This is a story about a small binder and a helical surface. The target is an HPt domain-containing protein from Dubosiella newyorkensis, and the sequence we have may be one domain of it. HPt domains are best known for passing phosphate groups along bacterial signalling chains. The binder is a nanobody of 122 residues. Everything here is computed, the structures as well as the verdicts on binding; nobody has measured any of it at the bench.

Here is the target: MYTLKDCFKELGGSYEEVRKRLPSDKMIVKFLKKFIDDPSFASLQEAIQNKDREQAFLAAHTLKGVCQNLGMHDLYMQANQLSDLLRHEWDEQGVLVFEETVPVYERAIQAIEKI

And here is the starting nanobody: QVQLQESGGGLVQAGGSLRLSCAVSGSGILILKTDWYRQAPGKQRELVASLSLAGRTNYADSVKGRFTITRDNAKNTVYLQMNSLKPEDTAVYYCHANVLISGRGGRTQDYWGQGTQVTVSS

Predicted complex (target, then binder):
């Protein structure tokens, strides 16, 4: 049986920490399921494809905030690194970090889909 | 829908050169990695060259210094420049791509071309 605690373990976060901020398991499930529809990762993908620094930074920064609020630590760390790298100028290392972010995002989506 | 189409194979004398092309079609995609594989009759399919989104390359030892993988992002096309060809390079060459498809929850998928024959005569 797959629990919210199992889900947060796969996300690299803490169920207990998120439960302090969100009043019920039902609310946590609702927000995690809603993350599947969050446009930030798709916006980031488009911006990377177009080498659009400003759009990539804004998308990464938004994704970072969403992941922080939902306790998705592993994805938060990737988004934070991208946000920092692309804040002021285009840095090709951001493409490498984005490549690393893809499997982390996939794992997050897959974990959320199981609950 | 994503499709890979290879071209550029054929018959060439030992010491010659060929350039293979792999055109990737589809909308809302980002190509994360492309690879060239080859398979000679009676042998296992082997990785020849790979190219990541960030531009990192990897080559099989048997082709290092002779083969070069490159990409034209405007055409969504990957190339394999094959120089100093040897009879042992004779094989069907396959293009492979790992692709991130927008709007599918950020999921990746693998696609293969149909293959193109390269024959190197002695």
């Amino acid at each position: 049986m797959y629990t919210l605690k199992d889900c947060f373990k796969e996300l690299g976060g803490s169920y207990e920490e998120v439960r302090k901020r969100l009043p019920s398991d039902k609310m946590i499930v609702k927000f995690l399921k809603k993350f599947i529809d969050d446009p930030s990762f798709a916006s980031l993908q488009e911006a990377i494809q177009n080498k659009d620094r400003e759009q990539a930074f804004l998308a990464a920064h938004t994704l970072k905030g969403v992941c922080q609020n939902l306790g998705m630590h592993d994805l938060y760390m990737q988004a934070n690194q991208l946000s920092d790298l692309l804040r002021h100028e285009w840095d090709e290392q951001g493409v490498l970090v984005f490549e690393e972010t893809v499997p982390v995002y996939e794992r997050a989506i897959q974990a959320i889909e199981k609950i | 829908q994503v499709q890979l189409q290879e071209s550029g194979g054929g018959l060439v004398q030992a010491g010659g050169s060929l350039r293979l092309s792999c055109a990737v079609s589809g909308s809302g995609i980002l190509i994360l990695k492309t690879d060239w594989y080859r398979q000679a009759p009676g042998k296992q399919r082997e990785l020849v060259a790979s190219l990541s989104l960030a531009g990192r390359t990897n080559y099989a030892d048997s082709v290092k210094g002779r083969f070069t993988i490159t990409r034209d992002n405007a055409k969504n096309t990957v190339y394999l420049q094959m120089n100093s060809l040897k009879p042992e390079d004779t094989a069907v060459y396959y293009c492979h791509a790992n692709v991130l498809i927008s709007g599918r929850g950020g999921r990746t998928q693998d696609y293969w071309g149909q293959g193109t024959q390269v024959t190197v005569s002695s």

Residues are numbered straight along each chain, so the nanobody numbers follow no antibody scheme.

How does the starting design sit? All three of its loops lie against target helices. From CDR1, Leu30 rests on the target's Gln45, Gln49 and Phe98, Leu32 covers Val102, and the backbone of Ile29 hydrogen-bonds to Gln49. From CDR2, Leu53 sits against Val95 and Glu99, while Ala54 and Arg56 touch Leu96; the backbones of Leu53 and Ala54 both hydrogen-bond to Glu99. From CDR3, Leu100 lies among Phe41, Gln45, Phe98 and Val102, with its backbone bonded to Gln45, and Thr108 hydrogen-bonds to Glu106 through both backbone and side chain. So we have a greasy strip, edged with glutamines and acids. Now we start changing things, always on the best design so far, which I call the parent sequence.

The complex between the target and the N98R variant is predicted to bind more tightly than the parent sequence. Residue 98 is in the binder's CDR3. Asn98 makes no steady contact with the target, and neither does Arg98. The replacement adds a positive charge, and this face of the target has several acids, but no modelled contact ties the two together, so the gain stays unexplained. Arg98 is carried forward.

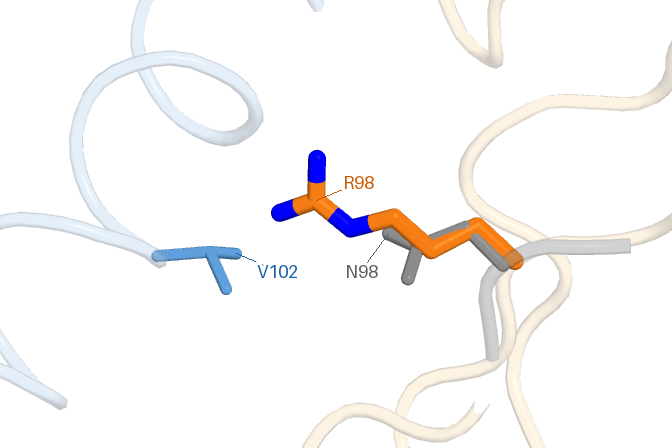
Close-up of N98R on the binder, with the old side chain in gray, the new one in orange and the target's Val102 in blue. Here and below, any dashes link polar atoms that lie close in one sampled model; only those that persist from model to model count as bonds in the text.

For binding to the target, G106S is predicted to be beneficial. We are still in CDR3, further along the loop. Gly106 only grazes the target's Tyr105 and Glu106. Ser106 instead rests against the target's Phe41. Glycine has no side chain to offer, so perhaps a small one is enough to add useful contact here. Ser106 joins Arg98 in the parent sequence.

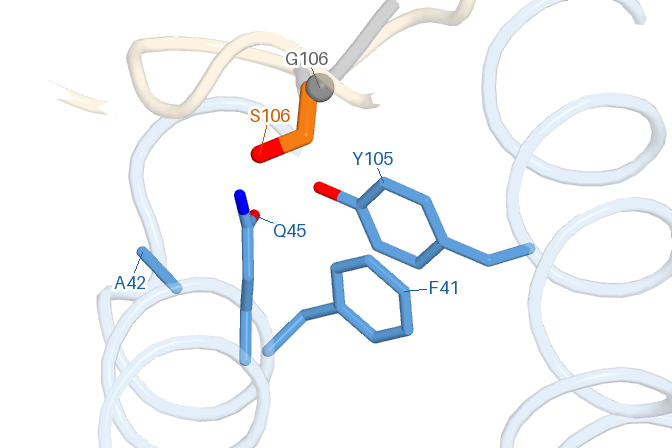
Close-up of G106S on the binder, near the target's Phe41, Ala42, Gln45 and Tyr105.

Put in L53D + R104S, and the binder is now predicted to bind the target far less readily. In the parent sequence, Leu53 of CDR2 lies against Val95, Phe98 and Glu99, and Arg104 of CDR3 touches Ile36 and Asp37 and forms a salt bridge with Asp37. With both replaced, the model no longer settles on a placement it trusts, so the new contacts can't be read. An acid at 53 would face greasy residues and Glu99, which is a plausible problem, but the pair was changed together and the blame can't be divided. The parent sequence stays.

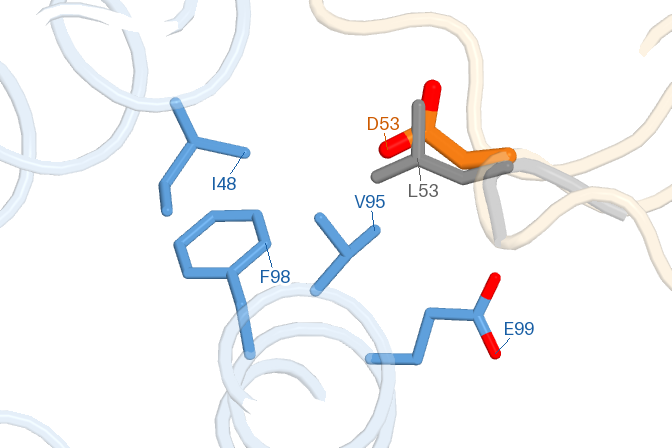
Close-up of L53D, with the variant laid onto the earlier design's pose, near the target's Ile48, Val95, Phe98 and Glu99.

It seems that S106R, when placed in the parent sequence, is unfavorable to binding, at least as predicted. Ser106 rests on the target's Phe41; Arg106 reaches Ile109 and Gln110 instead. Its neighbour Arg107 picks up Phe41 and a hydrogen bond to Gln45, while Arg104 loses its packing against Ile36. So there are new contacts, yet the forecast is worse. My inference is that a long, charged side chain is too bulky here and disturbs the loop around it. Ser106 is kept.

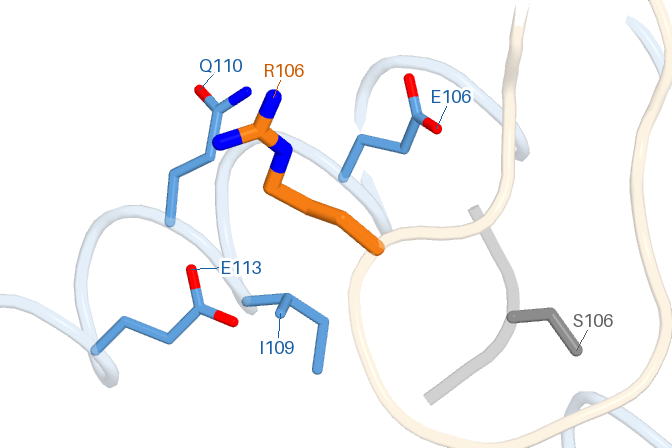
Close-up of S106R, with the old binder laid onto the new pose, near the target's Glu106, Ile109, Gln110 and Glu113.

If L100A + T108E goes ahead, the parent sequence is predicted to be by far the better binder of the target. Both positions are in CDR3. Leu100 fills the space among Phe41, Gln45, Phe98 and Val102, and Thr108 hydrogen-bonds to the target's Glu106. The variant has no placement the model is sure of. Alanine gives up most of the greasy bulk, and Glu108 would bring a negative charge towards another one. Either could hurt; this variant can't tell us which does. Neither goes forward.

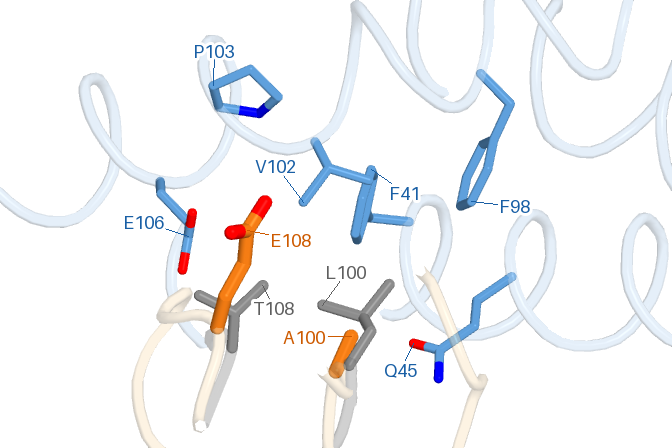
Close-up of L100A + T108E, with the variant laid onto the earlier design's pose, near the target's Phe41, Gln45, Phe98, Val102, Pro103 and Glu106.

The complex between the target and the L53F + A54V variant is predicted to bind far less tightly than the parent sequence. These are neighbours in CDR2. Leu53 sits on Val95, Phe98 and Glu99, Ala54 on Val95 and Leu96, and both backbones bond to Glu99. After the change, the modelled position is too uncertain to interpret. Both new side chains are still greasy but bulkier, so crowding is a fair guess, with no way to say at which residue. The parent sequence is unchanged.

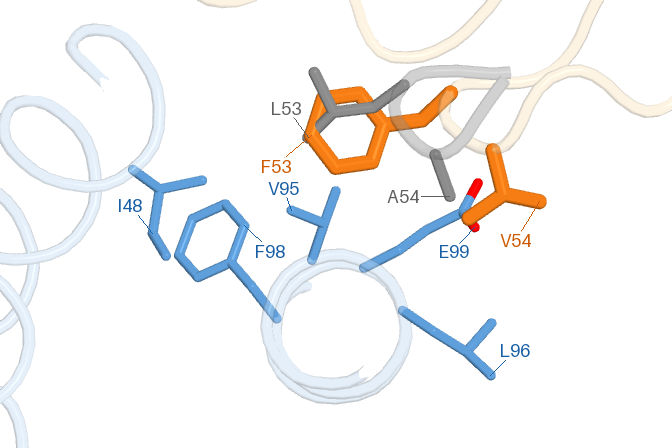
Close-up of L53F + A54V, near the target's Ile48, Val95, Leu96, Phe98 and Glu99.

For binding to the target, L53V is predicted to be strongly detrimental. This time residue 53 is changed alone. Val53 still touches Phe98 and Glu99 and gains Val102, but Val95 is gone. Its backbone now bonds to Gln45 and Gln49 rather than Glu99, and Arg56 no longer packs on Leu96. Valine is just as greasy but shorter, so it probably can't fill leucine's place without the loop shifting. Leu53 remains.

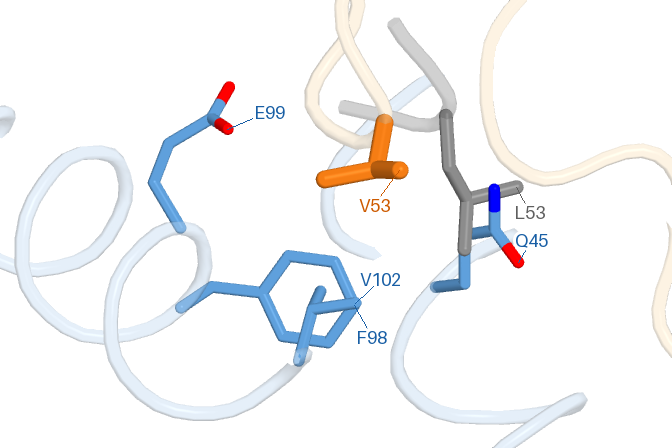
Close-up of L53V, with the old binder laid onto the new pose, near the target's Gln45, Phe98, Glu99 and Val102.

Swap in S102T, and the binder is now predicted to bind the target far less readily. Ser102, in CDR3, has only glancing contact with the target's Ala42 and Gln45. Thr102 packs against Tyr105, and the whole binder shifts. Asn73, outside the three loops, now touches Gln49 and hydrogen-bonds to its backbone, and Gly103's backbone bonds to Tyr105. In exchange, Ile29 loses its bond to Gln49, Leu30 its packing there, and Ala54 its contact with Leu96. One extra methyl may be enough to crowd this spot. Ser102 stays.

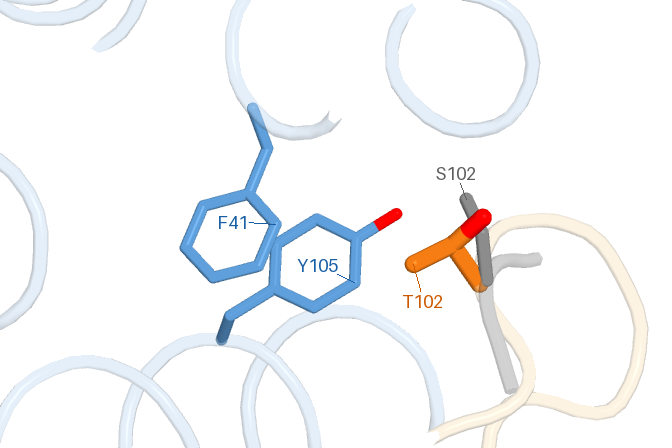
Close-up of S102T, with the old binder laid onto the new pose, near the target's Phe41 and Tyr105.

It seems that I101F, when placed in the parent sequence, is unfavorable to binding by the prediction. Residue 101 is next door in CDR3, and it merely brushes Gln45 both before and after. The one listed loss is elsewhere: Arg104 no longer packs on Ile36. That is thin evidence, and the contacts don't really explain the result. Ile101 is retained.

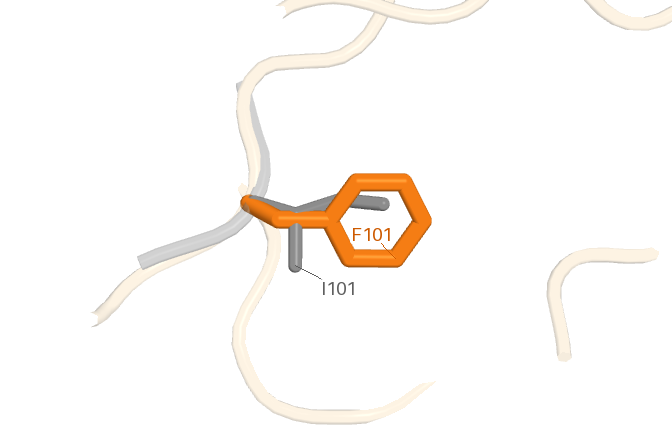
Close-up of I101F on the binder, where no target residue is close enough to be drawn.

If A54L + R104N goes ahead, the parent sequence is predicted to be by far the better binder of the target. Ala54 fits against Val95 and Leu96 in the parent; Arg104 pairs with Asp37. The variant yields no dependable placement. Leucine is much larger than alanine, and asparagine has no charge to offer Asp37, so there are two reasonable suspects and no way to separate them. Both replacements are dropped.

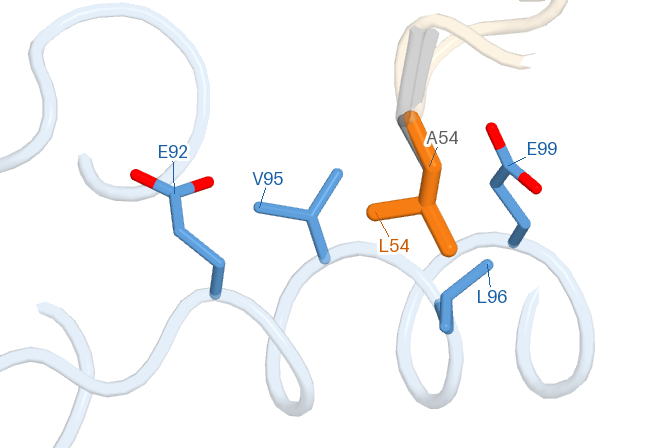
Close-up of A54L, with the variant laid onto the earlier design's pose, near the target's Glu92, Val95, Leu96 and Glu99.

The complex between the target and the L53S + G105R variant is predicted to bind far less tightly than the parent sequence. Leu53 we know. Gly105, in CDR3, shares a backbone-to-backbone hydrogen bond with the target's Ile36. Here too the model can't place the variant with confidence. Serine is small and polar where leucine was greasy, which may well cost contact, but Arg105 came along with it, so the cause stays open. Leu53 and Gly105 are kept.

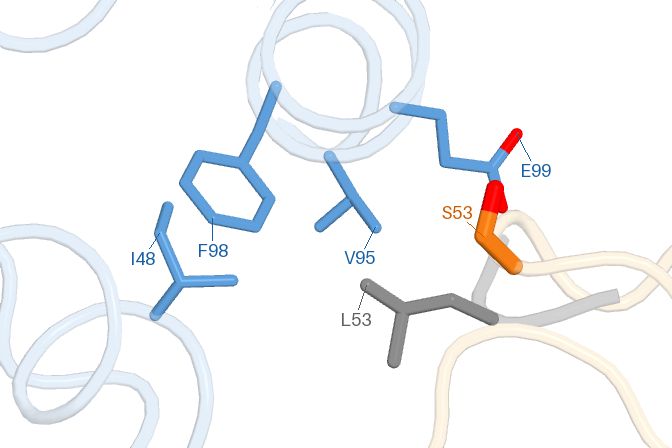
Close-up of L53S, with the variant laid onto the earlier design's pose, near the target's Ile48, Val95, Phe98 and Glu99.

For binding to the target, R104F is predicted to be detrimental. Now Arg104 is replaced by itself. The arginine packs on Ile36 and Asp37 and holds a salt bridge with Asp37; Phe104 has no steady contact with the target at all. Phenylalanine carries no charge, so it can't replace that salt bridge, and this is the likely cost. Arg104 stays in the parent sequence.

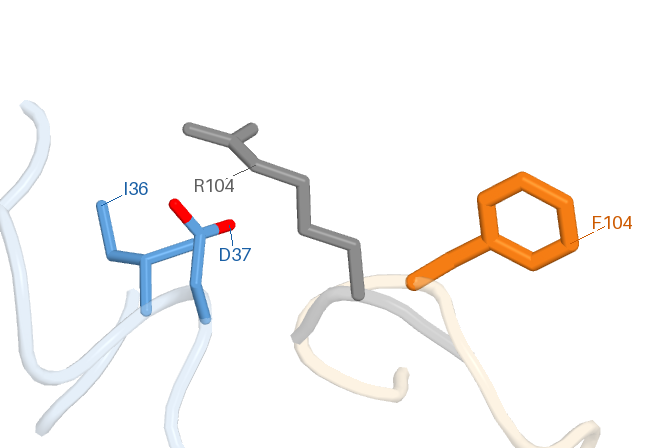
Close-up of R104F, near the target's Ile36 and Asp37.

Bring in S52T + Q109Y, and the binder is now predicted to bind the target more readily. Ser52, in CDR2, hydrogen-bonds to Glu99, while Thr52 just skims it. Residue 109, in CDR3, has no steady target contact as glutamine or as tyrosine. So on paper we lose a hydrogen bond and still come out ahead. The contacts don't explain that, and we can't say which replacement helps. Both are carried forward together.

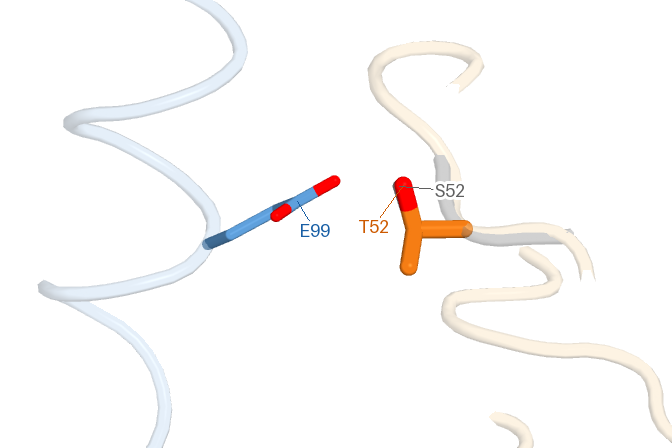
Close-up of S52T, near the target's Glu99.

It seems that G105L + R107F, when placed in the parent sequence, is strongly unfavorable to binding, again as a prediction. Leu105 gains packing on Ile36 and Ile109, where Gly105 had only light contact. Phe107, like Arg107, makes only light contact. Ser106 gains a hydrogen bond to Gln45. Over in CDR2, though, Leu53 loses Phe98 and Arg56 loses its salt bridge with Glu99. Perhaps the added bulk in CDR3 tilts the binder away from its CDR2 contacts. The two changes can't be separated, and neither is adopted.

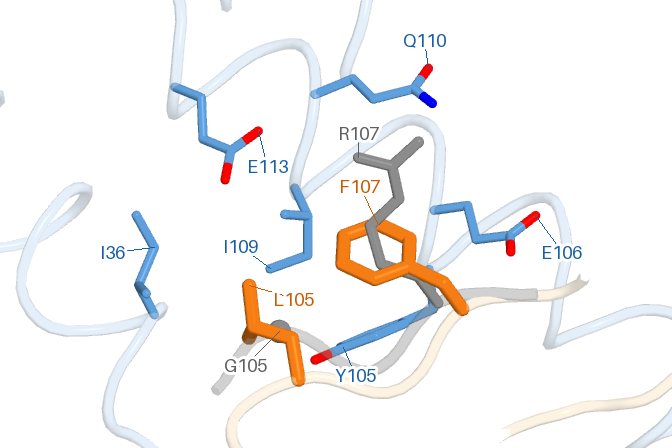
Close-up of G105L + R107F, near the target's Ile36, Tyr105, Glu106, Ile109, Gln110 and Glu113.

If L32E goes ahead, the parent sequence is predicted to be by far the better binder of the target. Leu32, in CDR1, covers Val102, and Glu32 still does. The contact list hardly changes, but the chemistry does: a charged side chain now lies against a greasy one, and that mismatch is the probable reason. Leu32 stays.

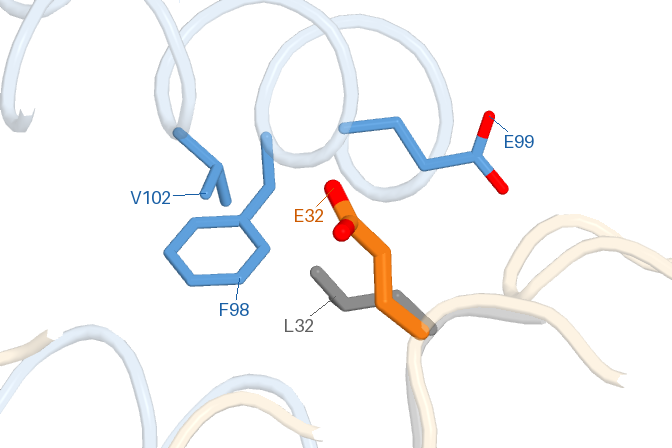
Close-up of L32E, near the target's Phe98, Glu99 and Val102.

The complex between the target and the S106H variant is predicted to bind far less tightly than the parent sequence. His106 keeps Phe41, adds Ala42 and Tyr105, and hydrogen-bonds to Gln45. That looks richer, but Leu100's backbone loses its own bond to Gln45. As with arginine here, the larger side chain seems to gain contacts while upsetting its neighbours. Ser106 is kept once more.

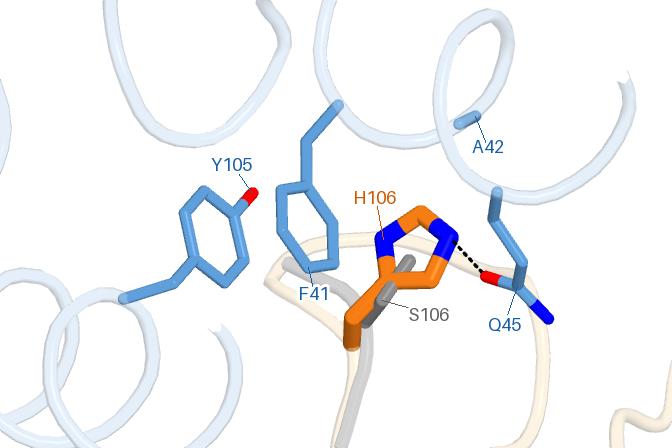
Close-up of S106H, near the target's Phe41, Ala42, Gln45 and Tyr105.

For binding to the target, D110N is predicted to be neutral. Residue 110 is near the end of CDR3 and has no steady target contact in either form. The replacement removes a negative charge, and nothing in the forecast seems to depend on it. With no gain to show, Asp110 stays.

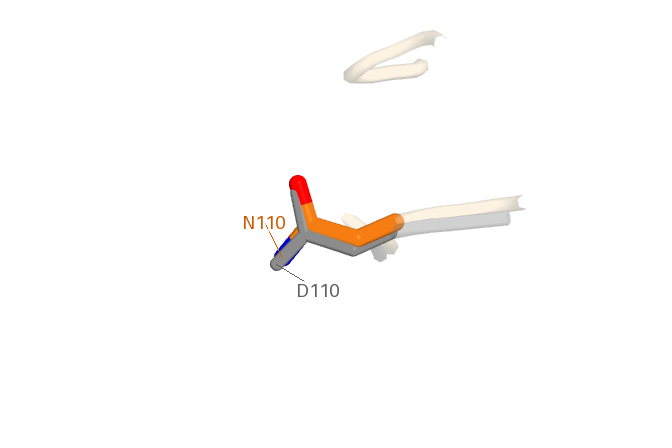
Close-up of D110N on the binder, where no target residue is close enough to be drawn.

So the overall best is the S52T + Q109Y variant, which also carries N98R and G106S. It is predicted to bind far better than the starting design, with a confidently modelled interface.

The final sequence: QVQLQESGGGLVQAGGSLRLSCAVSGSGILILKTDWYRQAPGKQRELVASLTLAGRTNYADSVKGRFTITRDNAKNTVYLQMNSLKPEDTAVYYCHARVLISGRGSRTYDYWGQGTQVTVSS

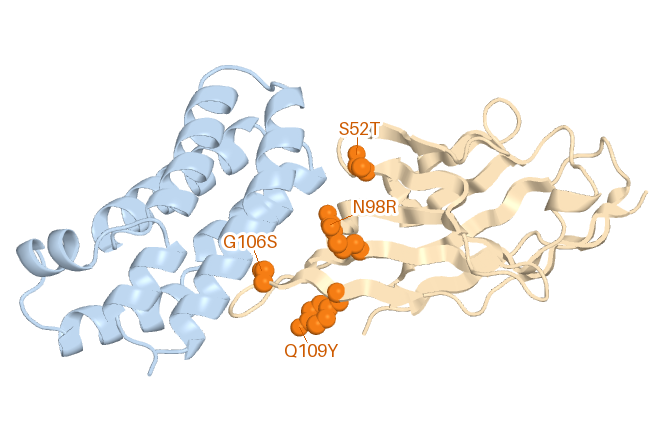
The whole final complex, with the target in pale blue, the binder in pale orange and the side chains that differ from the start as orange spheres.

What does this target want from a binder? The predictions favor greasy side chains of the right size along the strip formed by Phe41, Val95, Phe98 and Val102. Leu53 is the clearest case: even valine, tried alone, does much worse, and aspartate, phenylalanine and serine all fail in company. Leu32 should stay uncharged. Leu100 looks central from its contacts, though it was only tested alongside Thr108. Ala54 sits snugly, and larger residues there appear only in failed pairs, so keeping it small is sensible but unproven.

At the edges, the predictions favor positive charge facing acid. Arg104 opposite Asp37 is supported by a single replacement; Arg56 opposite Glu99 looks useful but was never changed. At 106, a small serine is preferred to glycine, arginine or histidine. Ser102 is best left alone, and Gly105 probably so, since both of its replacements came in pairs.

Two cautions to finish. More contacts don't guarantee a better forecast, as His106 shows. And some gains, such as Arg98 and the Thr52 and Tyr109 pair, come without a contact to explain them, so take them as observations, not rules.